# Swapping side chains on an antibody against a Verticillium secreted protein

The target, a secreted protein from Verticillium: MHVPTQLAVSLLAGLATADFYLWSGSCSTSSGLKFPLSVASNSGPCSGTVWKGDWGSNIMNTTDPCNKNAEYWYKRTGSGTYDLFRDLAGTRKVGNCKDGGRVVQTCGLTPIVCSMGRIGHCKTPTCNMKN

The starting antibody Fv, with its heavy (HC) and light (LC) chains each numbered sequentially: VH: QVQLQQSGPGLVKPSGTLSLTCAVSGASISIGYYWSWVRQSPGRGLEWIGGIYSSGRTYYSPSLKSRVTMSVDQPKNQFSLHLTSVTAADTAVYYCARENSRLDYWGQGTLVTVSS VL: DIQLTQSPSSLSVSVGDRVTITCRASQALFGNIAWYQQKPGKAPKLLLYAADTLQSGVPSRFSGSGSGTDFTLTISSLQPEDFATYYCQHGLPLSFFGGGTKVEIK

The two are predicted to dock like this:
């Protein structure tokens, strides 16, 4: 049963939590140029916020996939694990990301083909799961 | 608020090396963005030169690749462009920018003139 | 390499007009187009990315659409501060810019 997005969750209900996933891709052009691609998305790896970088950095920043007017700062805590913050200084922790499983998906964006691996499963009360 | 402040000489002799530096404030250069350079010459519009990640990984424009080097100075929170063997065709306004497949913050621009 | 062809190269328009600028790619791009505004003597400013996503702080009169090879930037009701040159850009894996569209006062 899907609990509706909590329009009034702030009234008396507890914090709403939402999921999104981190994807790390290995991409090739038709000319053989290889490059990494990083995606944070609540709707799969072939759509969503697309980045050139990779999730191996100790500190990362993306647009919030649930709210494009907001950002997350990711501080790496281990292999494929991160703490989520609203600020670079790391004073406002709002969630975390853990093992994304062994999900792989191919994205074809002619002339680019990417093999996208799900590396993180992120949970935060600030990511709204509407619809 | 992220700000990018450029520095470097505005005059370079032919066959010399163009060198520019971009200082980043309001964000750490070690975050998961590429740090890029773009130039703009009269009548040619905007031309992307390349970008560098804090780990040292680079992507360069194919037309400039043989003459371009970029570097990151993490302690100073800066990144730099070097373009060798310059000619009059390299005269342009040079911009640094923060990049993640789009360029969301830009430096103020530096006019570099290649002249004897 | 990706070639981006903008049209028109210039426009003469009045305040309040609806403005449409197109960007045509030599290959399909699937939502990787960004749009920039540039005023004389200043750096470009990001307006839209991912073809239709408005950058924070950009007025809602700006919108984008398109997919595949054909993309548009629309200004629903031109304001005095919108006279500028507009560029499209594709940034995967390398970046390429369109030739620009100058929007001038009639």
């Amino acid at each position: 049963m899907h609990v509706p997005t909590q329009l009034a969750v702030s009234l008396l209900a507890g914090l709403a939590t939402a999921d999104f996933y981190l994807w790390s891709g290995s991409c090739s052009t038709s000319s053989g140029l290889k490059f990494p691609l990083s995606v944070a998305s609540n709707s799969g790896p072939c759509s969503g916020t697309v980045w050139k970088g990779d999730w191996g950095s100790n500190i990362m920043n993306t647009t919030d996939p649930c709210n494009k007017n907001a950002e997350y700062w990711y501080k790496r805590t281990g292999s494929g694990t991160y703490d989520l913050f609203r600020d670079l200084a790391g004073t406002r922790k709002v969630g975390n990301c853990k093992d994304g499983g062994r999900v792989v998906q191919t994205c074809g964006l002619t002339p680019i083909v990417c093999s996208m691996g799900r590396i993180g499963h992120c949970k935060t009360p600030t990511c709204n799961m509407k619809n | 608020q992220v700000q990018l402040q450029q520095s470097g000489p505005g005059l370079v002799k032919p066959s010399g090396t163009l060198s520019l530096t971009c200082a980043v404030s309001g964000a750490s250069i070690s975050i998961g963005y590429y740090w890029s350079w773009v130039r703009q010459s009269p009548g040619r519009g905007l031309e992307w030169i390349g970008g560098i990640y804090s780990s040292g990984r680079t992507y360069y424009s194919p037309s400039l690749k043989s003459r371009v080097t970029m570097s990151v100075d993490q302690p100073k929170n800066q990144f730099s462009l070097h373009l060798t063997s310059v000619t009059a065709a390299d005269t342009a306004v040079y911009y640094c920018a923060r990049e993640n497949s789009r360029l969301d913050y830009w430096g103020q621009g530096t006019l570099v003139t290649v002249s004897s | 390499d990706i070639q981006l062809t903008q049209s028109p190269s210039s426009l003469s328009v009045s305040v309040g007009d609806r403005v449409t600028i197109t960007c045509r790619a030599s290959q399909a791009l699937f939502g990787n187009i960004a749009w920039y505004q540039q005023k004389p003597g200043k750096a470009p400013k990001l307006l839209l990315y991912a073809a239709d996503t408005l950058q924070s702080g950009v007025p809602s009169r700006f919108s984008g659409s398109g997919s595949g090879t054909d993309f548009t930037l629309t200004i629903s009701s031109l304001q005095p501060e919108d006279f500028a040159t507009y560029y499209c850009q594709h940034g995967l894996p390398l970046s390429f810019f369109g030739g620009g569209t100058k929007v001038e006062i009639k």

Every structure and binding effect described here was computed, and none was measured.

## Round 1: HC Gly32 to Ser

In the starting design, our first reference, HC Gly32 sat in CDR-H1 and only brushed target Trp51, Ser57, Ile59 and Met60. Serine's effect on binding to the target: a probable wash.

The new side chain hydrogen-bonded to target Ser57 and rested against Met60. The bond may have been worth little because both partners gave up water to form it. The reference stayed unchanged.

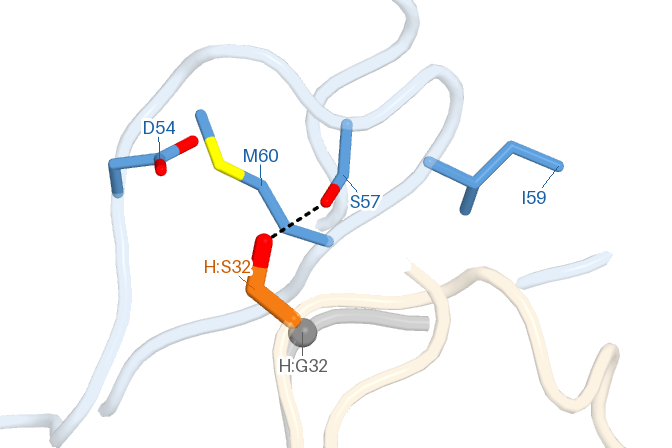
HC Gly32 to Ser near target Asp54, Ser57, Ile59 and Met60, with the old residue in gray, the new in orange and the target in blue. Only one of the repeated predictions is pictured each time, with dashes for its possible hydrogen bonds; the discussion ignores those that don't recur across predictions.

## Round 2: HC Gly32 to Ser, HC Tyr33 to Phe and LC Gln27 to Phe

The serine swap returned with two companions. Next door in CDR-H1, HC Tyr33 had leaned on target Asn61 and hydrogen-bonded to it, while LC Gln27 in CDR-L1 had touched target Pro111. Summary for the trio: a predicted improvement, and all three were carried into the new reference.

HC Ser32 lay against target Met60, HC Phe33 met Trp73, and LC Phe27 covered both Pro111 and Ile112. Elsewhere, HC Tyr53 lost its hydrogen bond to target Ser57, and HC Tyr59 left target Phe35. Burying more nonpolar surface plausibly outweighed those losses, though this round could not assign credit to any one swap.

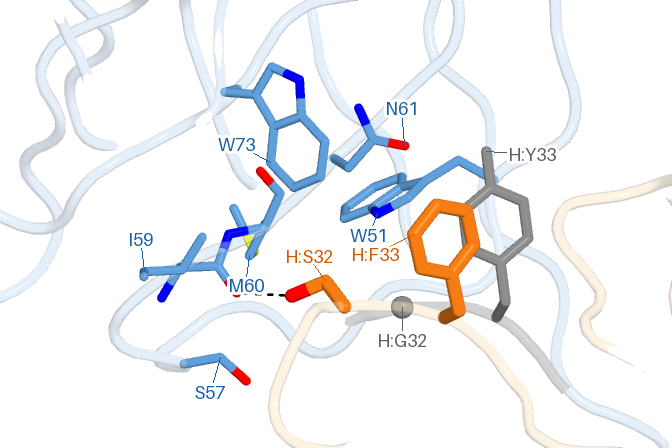
HC Gly32 to Ser and HC Tyr33 to Phe, with target Trp51, Ser57, Ile59, Met60, Asn61 and Trp73.

## Round 3: HC Ser101 to Gly

HC Ser101, in CDR-H3, had hydrogen-bonded to the backbone of target Val50. Introduced into the binder, glycine left the predicted affinity roughly conserved.

It made no lasting contact, and the salt bridge from LC Asp52 to target Lys68 also disappeared. Neither interaction seemed essential, and the reference kept its serine.

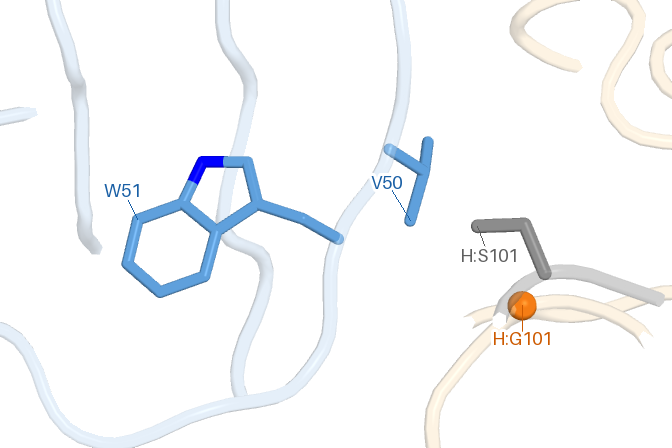
HC Ser101 to Gly beside target Val50 and Trp51.

## Round 4: LC Tyr49 to Asp

LC Tyr49, a framework residue just before CDR-L2, had grazed target Lys68 and Asn69. Here aspartate lowered predicted binding, so tyrosine stayed.

The aspartate found no steady partner, even with that lysine in the neighborhood, although LC Phe30 picked up target Cys107. So light an original contact hardly explained the drop. Perhaps the ring had supported nearby loops, or an unpaired charge was costly there.

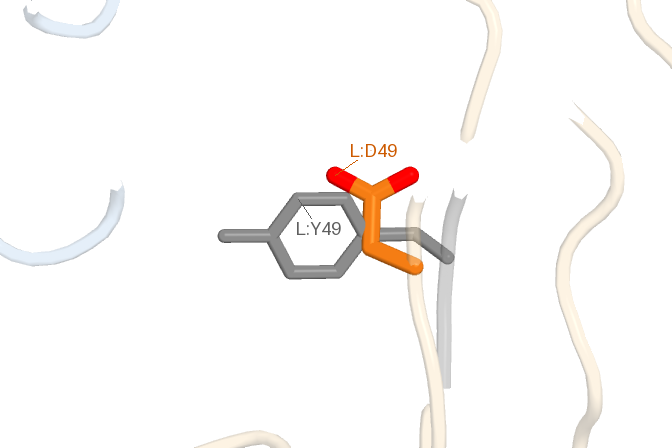
LC Tyr49 to Asp, with the old binder laid onto the new pose and no target residue near enough to draw.

## Round 5: LC Leu29 to Asn

LC Leu29 in CDR-L1 had nestled against target Ile112. Asparagine's effect on binding to the target: probably negligible.

The polar side chain let go of the isoleucine. Meanwhile HC Tyr53 reached target Lys52, HC Arg102 formed a salt bridge with target Glu71, and LC Phe30 met target Leu109. Those gains may have offset the loss, and the reference was unchanged.

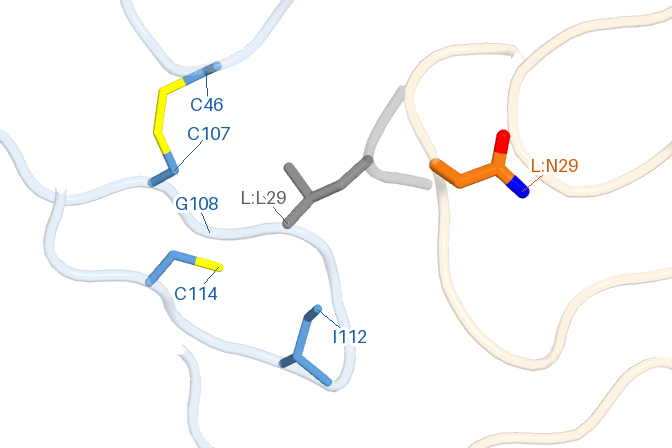
LC Leu29 to Asn among target Cys46, Cys107, Gly108, Ile112 and Cys114.

## Round 6: HC Tyr59 to Asp

HC Tyr59 in CDR-H2 had rested on target Pro36. Summary for the aspartate swap: a computed improvement, which became the reference.

The shorter side chain only skimmed Pro36. HC Phe33 gained contact with target Asn61 and LC Phe30 with target Leu109, while LC Thr53 drew away from target Lys68. The aspartate's own contacts did not account for the gain at this stage.

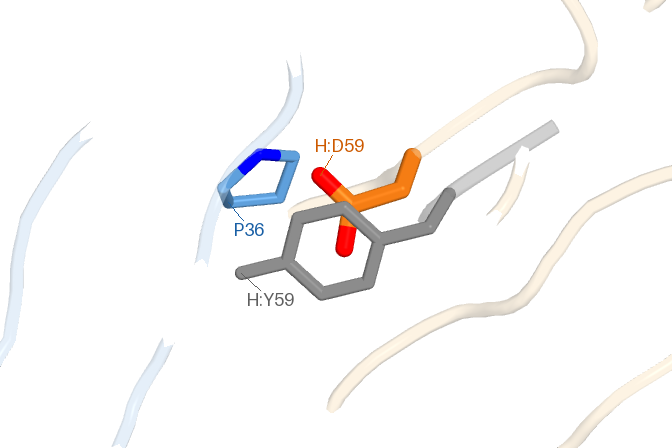
HC Tyr59 to Asp next to target Pro36.

## Round 7: HC Tyr34 to Arg, HC Arg57 to Phe and LC Phe96 to Val

HC Tyr34 in CDR-H1 had pressed against target Lys52, and HC Arg57 in CDR-H2 had formed a salt bridge with target Asp54. LC Phe96 in CDR-L3 had no regular target contact. Introduced together, the three swaps severely compromised the predicted affinity, and none was kept.

The binder could no longer be placed reliably on the target. An arginine beside a lysine could have caused repulsion, phenylalanine could not keep the salt bridge, and valine might have loosened the antibody's own packing. The blame could not be divided among them.

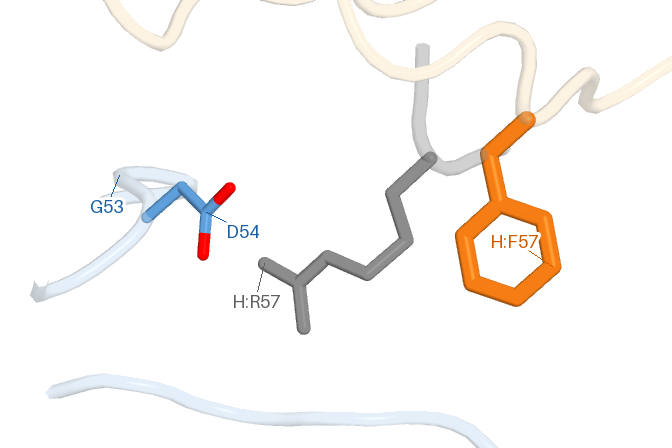
HC Arg57 to Phe, one of the three swaps, with target Gly53 and Asp54.

## Round 8: HC Arg57 to His

This time HC Arg57, the salt-bridge partner of target Asp54, was changed alone. Here histidine held predicted binding about steady.

It made only glancing contact with Asp54, while LC Tyr49 gained a hydrogen bond to the backbone of target Lys68. The salt bridge appeared dispensable in this version of the binder, but the reference retained arginine.

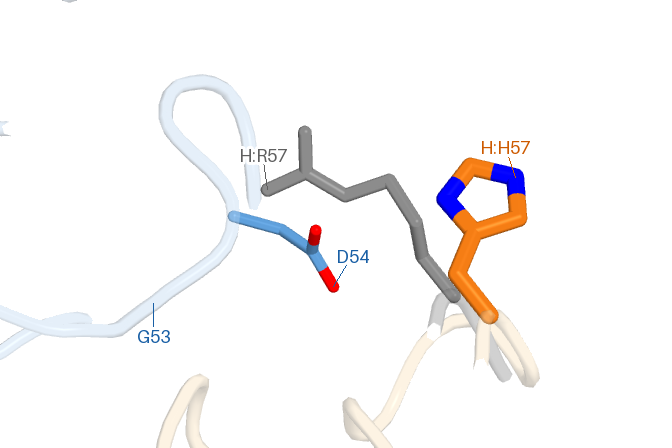
HC Arg57 to His facing target Gly53 and Asp54.

## Round 9: HC Ser32 to Ala

HC Ser32 had touched target Met60 and shared a backbone-to-backbone hydrogen bond with target Ile59. Alanine's effect on binding to the target: a probable wash.

The Met60 contact survived, the Ile59 bond did not, and HC Asn100 gained a hydrogen bond to the backbone of target Lys52. Together with round 1, this suggested that glycine, alanine and serine served about equally well. Serine remained.

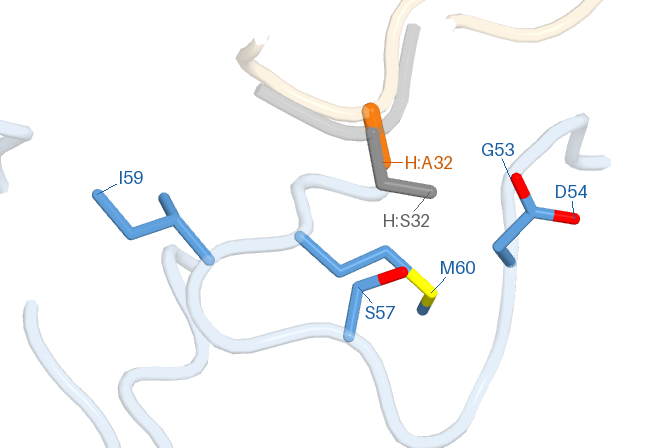
HC Ser32 to Ala with target Gly53, Asp54, Ser57, Ile59 and Met60.

## Round 10: LC Phe27 to Gln

This swap restored the original residue where LC Phe27 had covered target Pro111 and Ile112. Summary for the reversal: a large predicted setback, so phenylalanine stayed.

Glutamine held Pro111 but lost Ile112, and the whole pose shifted. HC Tyr53, Ser55 and Arg57 all lost their hold on target Asp54, which new contacts with target Trp51, Lys68 and Leu37 evidently did not repay. The ring seemed to anchor the binder on a hydrophobic patch, making it a likely contributor to the gain in round 2.

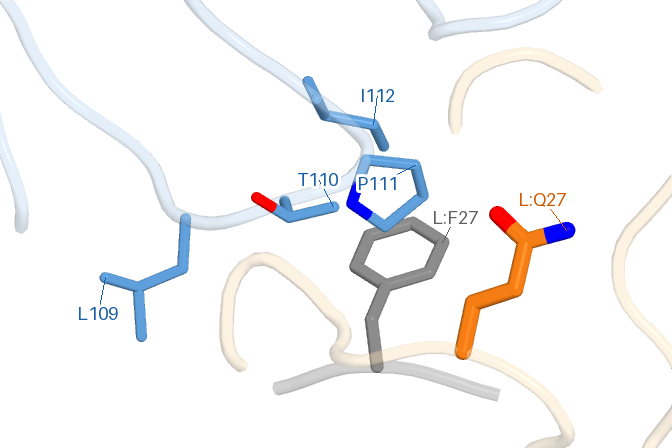
LC Phe27 to Gln beside target Leu109, Thr110, Pro111 and Ile112.

## Round 11: LC Gly91 to Asp

The backbone of LC Gly91, in CDR-L3, had hydrogen-bonded to target Lys52. Introduced into the binder, aspartate gave a modelled affinity that was essentially conserved.

It formed no salt bridge with the lysine and lay against target Val50 instead. The old bond went, while LC Tyr49 gained one to the backbone of target Lys68. This looked like an even trade, and glycine stayed.

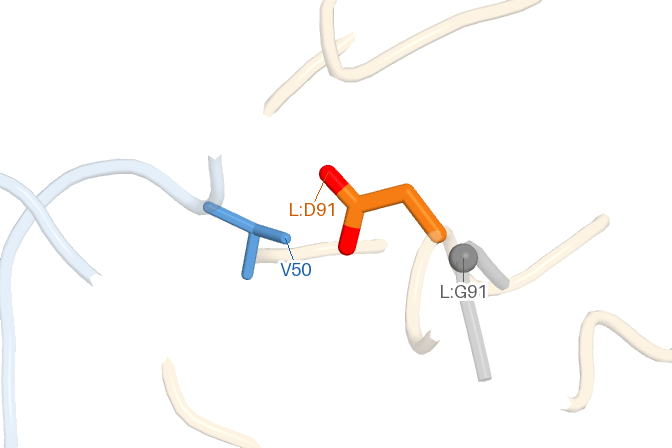
LC Gly91 to Asp alongside target Val50.

## Round 12: HC Glu99 to Trp

HC Glu99 in CDR-H3 had lain against target Lys52 and formed a salt bridge with it. Here tryptophan raised predicted binding and joined the reference.

The indole spread across target Val50, Trp51 and Lys52. HC Ser101 gained a hydrogen bond to target Thr63, as did the LC Pro93 backbone to target Lys52, while LC Ile2 and LC Phe30 lost target Phe35 and Leu109, respectively. Lysine has a long nonpolar stem, and covering it and its neighbors may have been worth more than the charge pair.

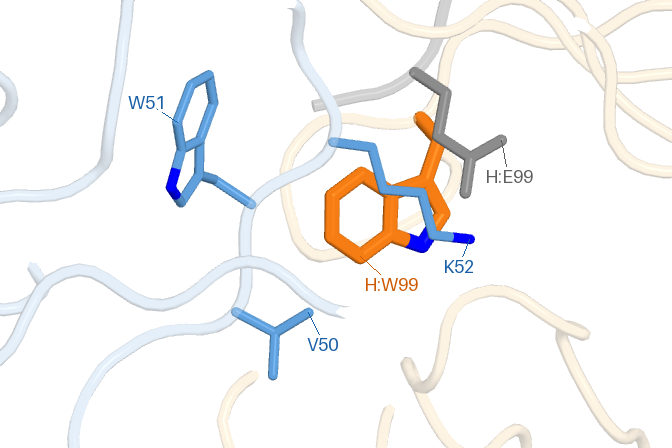
HC Glu99 to Trp with target Val50, Trp51 and Lys52.

## Round 13: HC Tyr34 to Ser

HC Tyr34 had also rested against target Lys52. Serine's effect on binding to the target: a probable improvement, and it was carried forward.

Serine still touched the lysine. New hydrogen bonds linked HC Ser32 to target Ser57, HC Arg102 to target Thr63, and the backbones of HC Asn100 and target Lys52. HC Trp99 gave up target Val50 and Trp51, and the LC Leu92 backbone lost its bond to Lys52. A small, neutral side chain may have relieved crowding and let the heavy-chain loops settle.

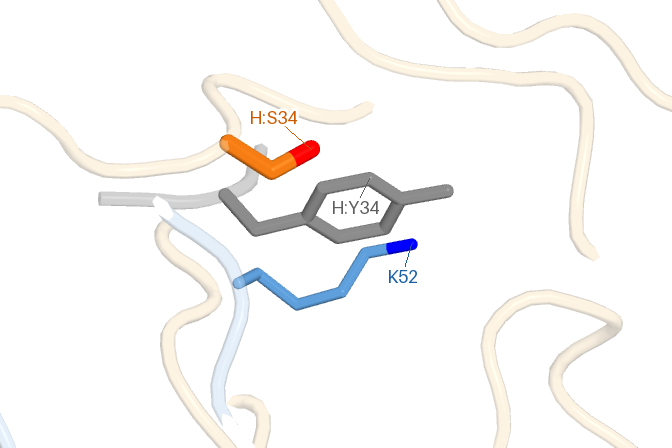
HC Tyr34 to Ser beside target Lys52.

## Round 14: HC Arg57 to His

The swap from round 8 came back on the updated reference, where HC Arg57 both paired with target Asp54 and hydrogen-bonded to the backbone of target Gly53. Summary for histidine this time: a predicted setback, so arginine stayed.

Histidine touched and hydrogen-bonded to Asp54 but kept neither the salt bridge nor the Gly53 bond. Elsewhere, HC Asn100 gained a bond to the backbone of target Lys52, and LC Ile2 lost target Ile112. Arginine was doing more than before, which may be why the same swap now carried a cost.

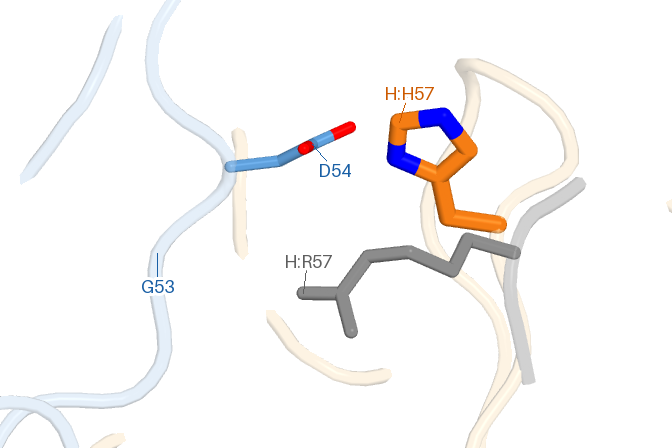
HC Arg57 to His in the updated binder, with target Gly53 and Asp54.

## Round 15: HC Asn100 to His

HC Asn100 in CDR-H3 had hydrogen-bonded to target Asn61 and, backbone to backbone, to target Lys52. Introduced into the binder, histidine sharply compromised the predicted affinity and was dropped.

Both bonds persisted, so the local contacts did not explain the result. Farther off, LC Pro93 lost target Phe35 and Leu37, while LC Asp1 gained hydrogen bonds to target Thr29 and Ser31. The bulkier ring might have nudged the binder away from that hydrophobic surface.

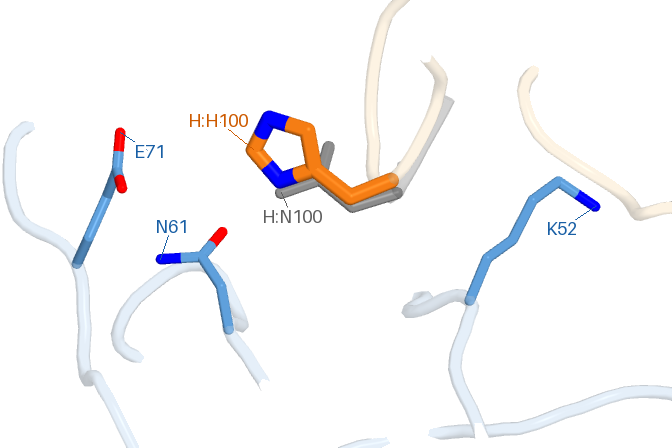
HC Asn100 to His with target Lys52, Asn61 and Glu71.

## Round 16: HC Ser34 to Asp

HC Ser34 had sat against target Lys52. Here aspartate greatly lowered predicted binding, and serine stayed.

The aspartate merely brushed target Lys52 and Gly53, forming no salt bridge. LC Ser95 gained a hydrogen bond to the lysine, but HC Ile31 lost target Leu88, and HC Ser32 lost its bonds to target Ser57 and the Asp54 backbone. An unpaired charge probably unsettled CDR-H1, so being small was not enough at this position.

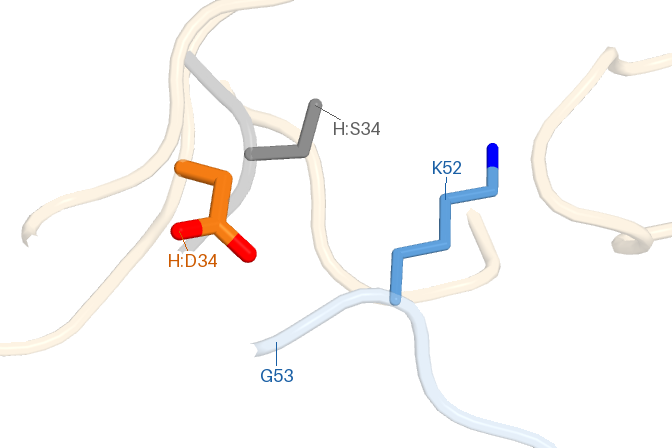
HC Ser34 to Asp near target Lys52 and Gly53.

## What this target wants from a binder

The best design came from round 13 and was predicted to bind far better than the start, in a confidently modelled pose. It carried HC Ser32, Phe33, Ser34, Asp59 and Trp99, plus LC Phe27.

Its sequence: VH: QVQLQQSGPGLVKPSGTLSLTCAVSGASISISFSWSWVRQSPGRGLEWIGGIYSSGRTDYSPSLKSRVTMSVDQPKNQFSLHLTSVTAADTAVYYCARWNSRLDYWGQGTLVTVSS VL: DIQLTQSPSSLSVSVGDRVTITCRASFALFGNIAWYQQKPGKAPKLLLYAADTLQSGVPSRFSGSGSGTDFTLTISSLQPEDFATYYCQHGLPLSFFGGGTKVEIK

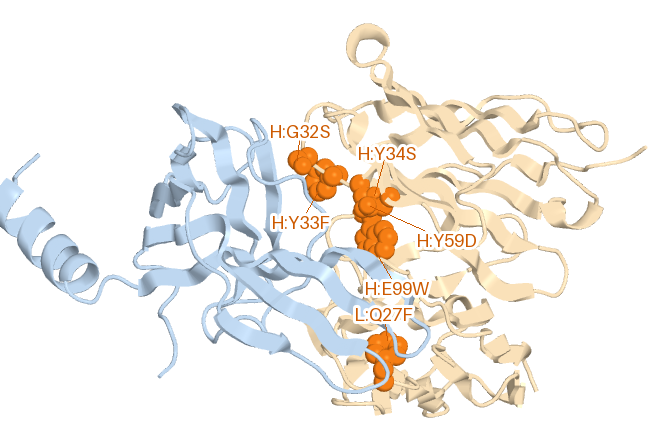
The final complex, with the target in pale blue, the binder in pale orange and the side chains that differ from the start as orange spheres.

The predictions favored a close fit around target Lys52: a large aromatic at HC 99, a small neutral residue at HC 34, and asparagine at HC 100, which also bonded to target Asn61. In the final model, HC Asp59 supplied the lysine's salt bridge, a possible benefit not seen when it was introduced. Target Gly53 and Asp54 were best served by arginine at HC 57 once the surrounding swaps were in place.

They also favored nonpolar cover on the target's hydrophobic patches, most clearly LC Phe27 over Pro111 and Ile112. LC Leu92, Pro93 and Leu94 covered target Leu33, Phe35 and Leu37, and HC Phe33 met target Trp73, though none of these was tested alone. HC 32, HC 101, LC 29 and LC 91 tolerated the swaps tried.

The choices the predictions disfavored were glutamine at LC 27, histidine at HC 100, histidine at HC 57 in the final setting, and aspartate at HC 34 or LC 49. A nearby target lysine was no guarantee that an added acid would find a partner.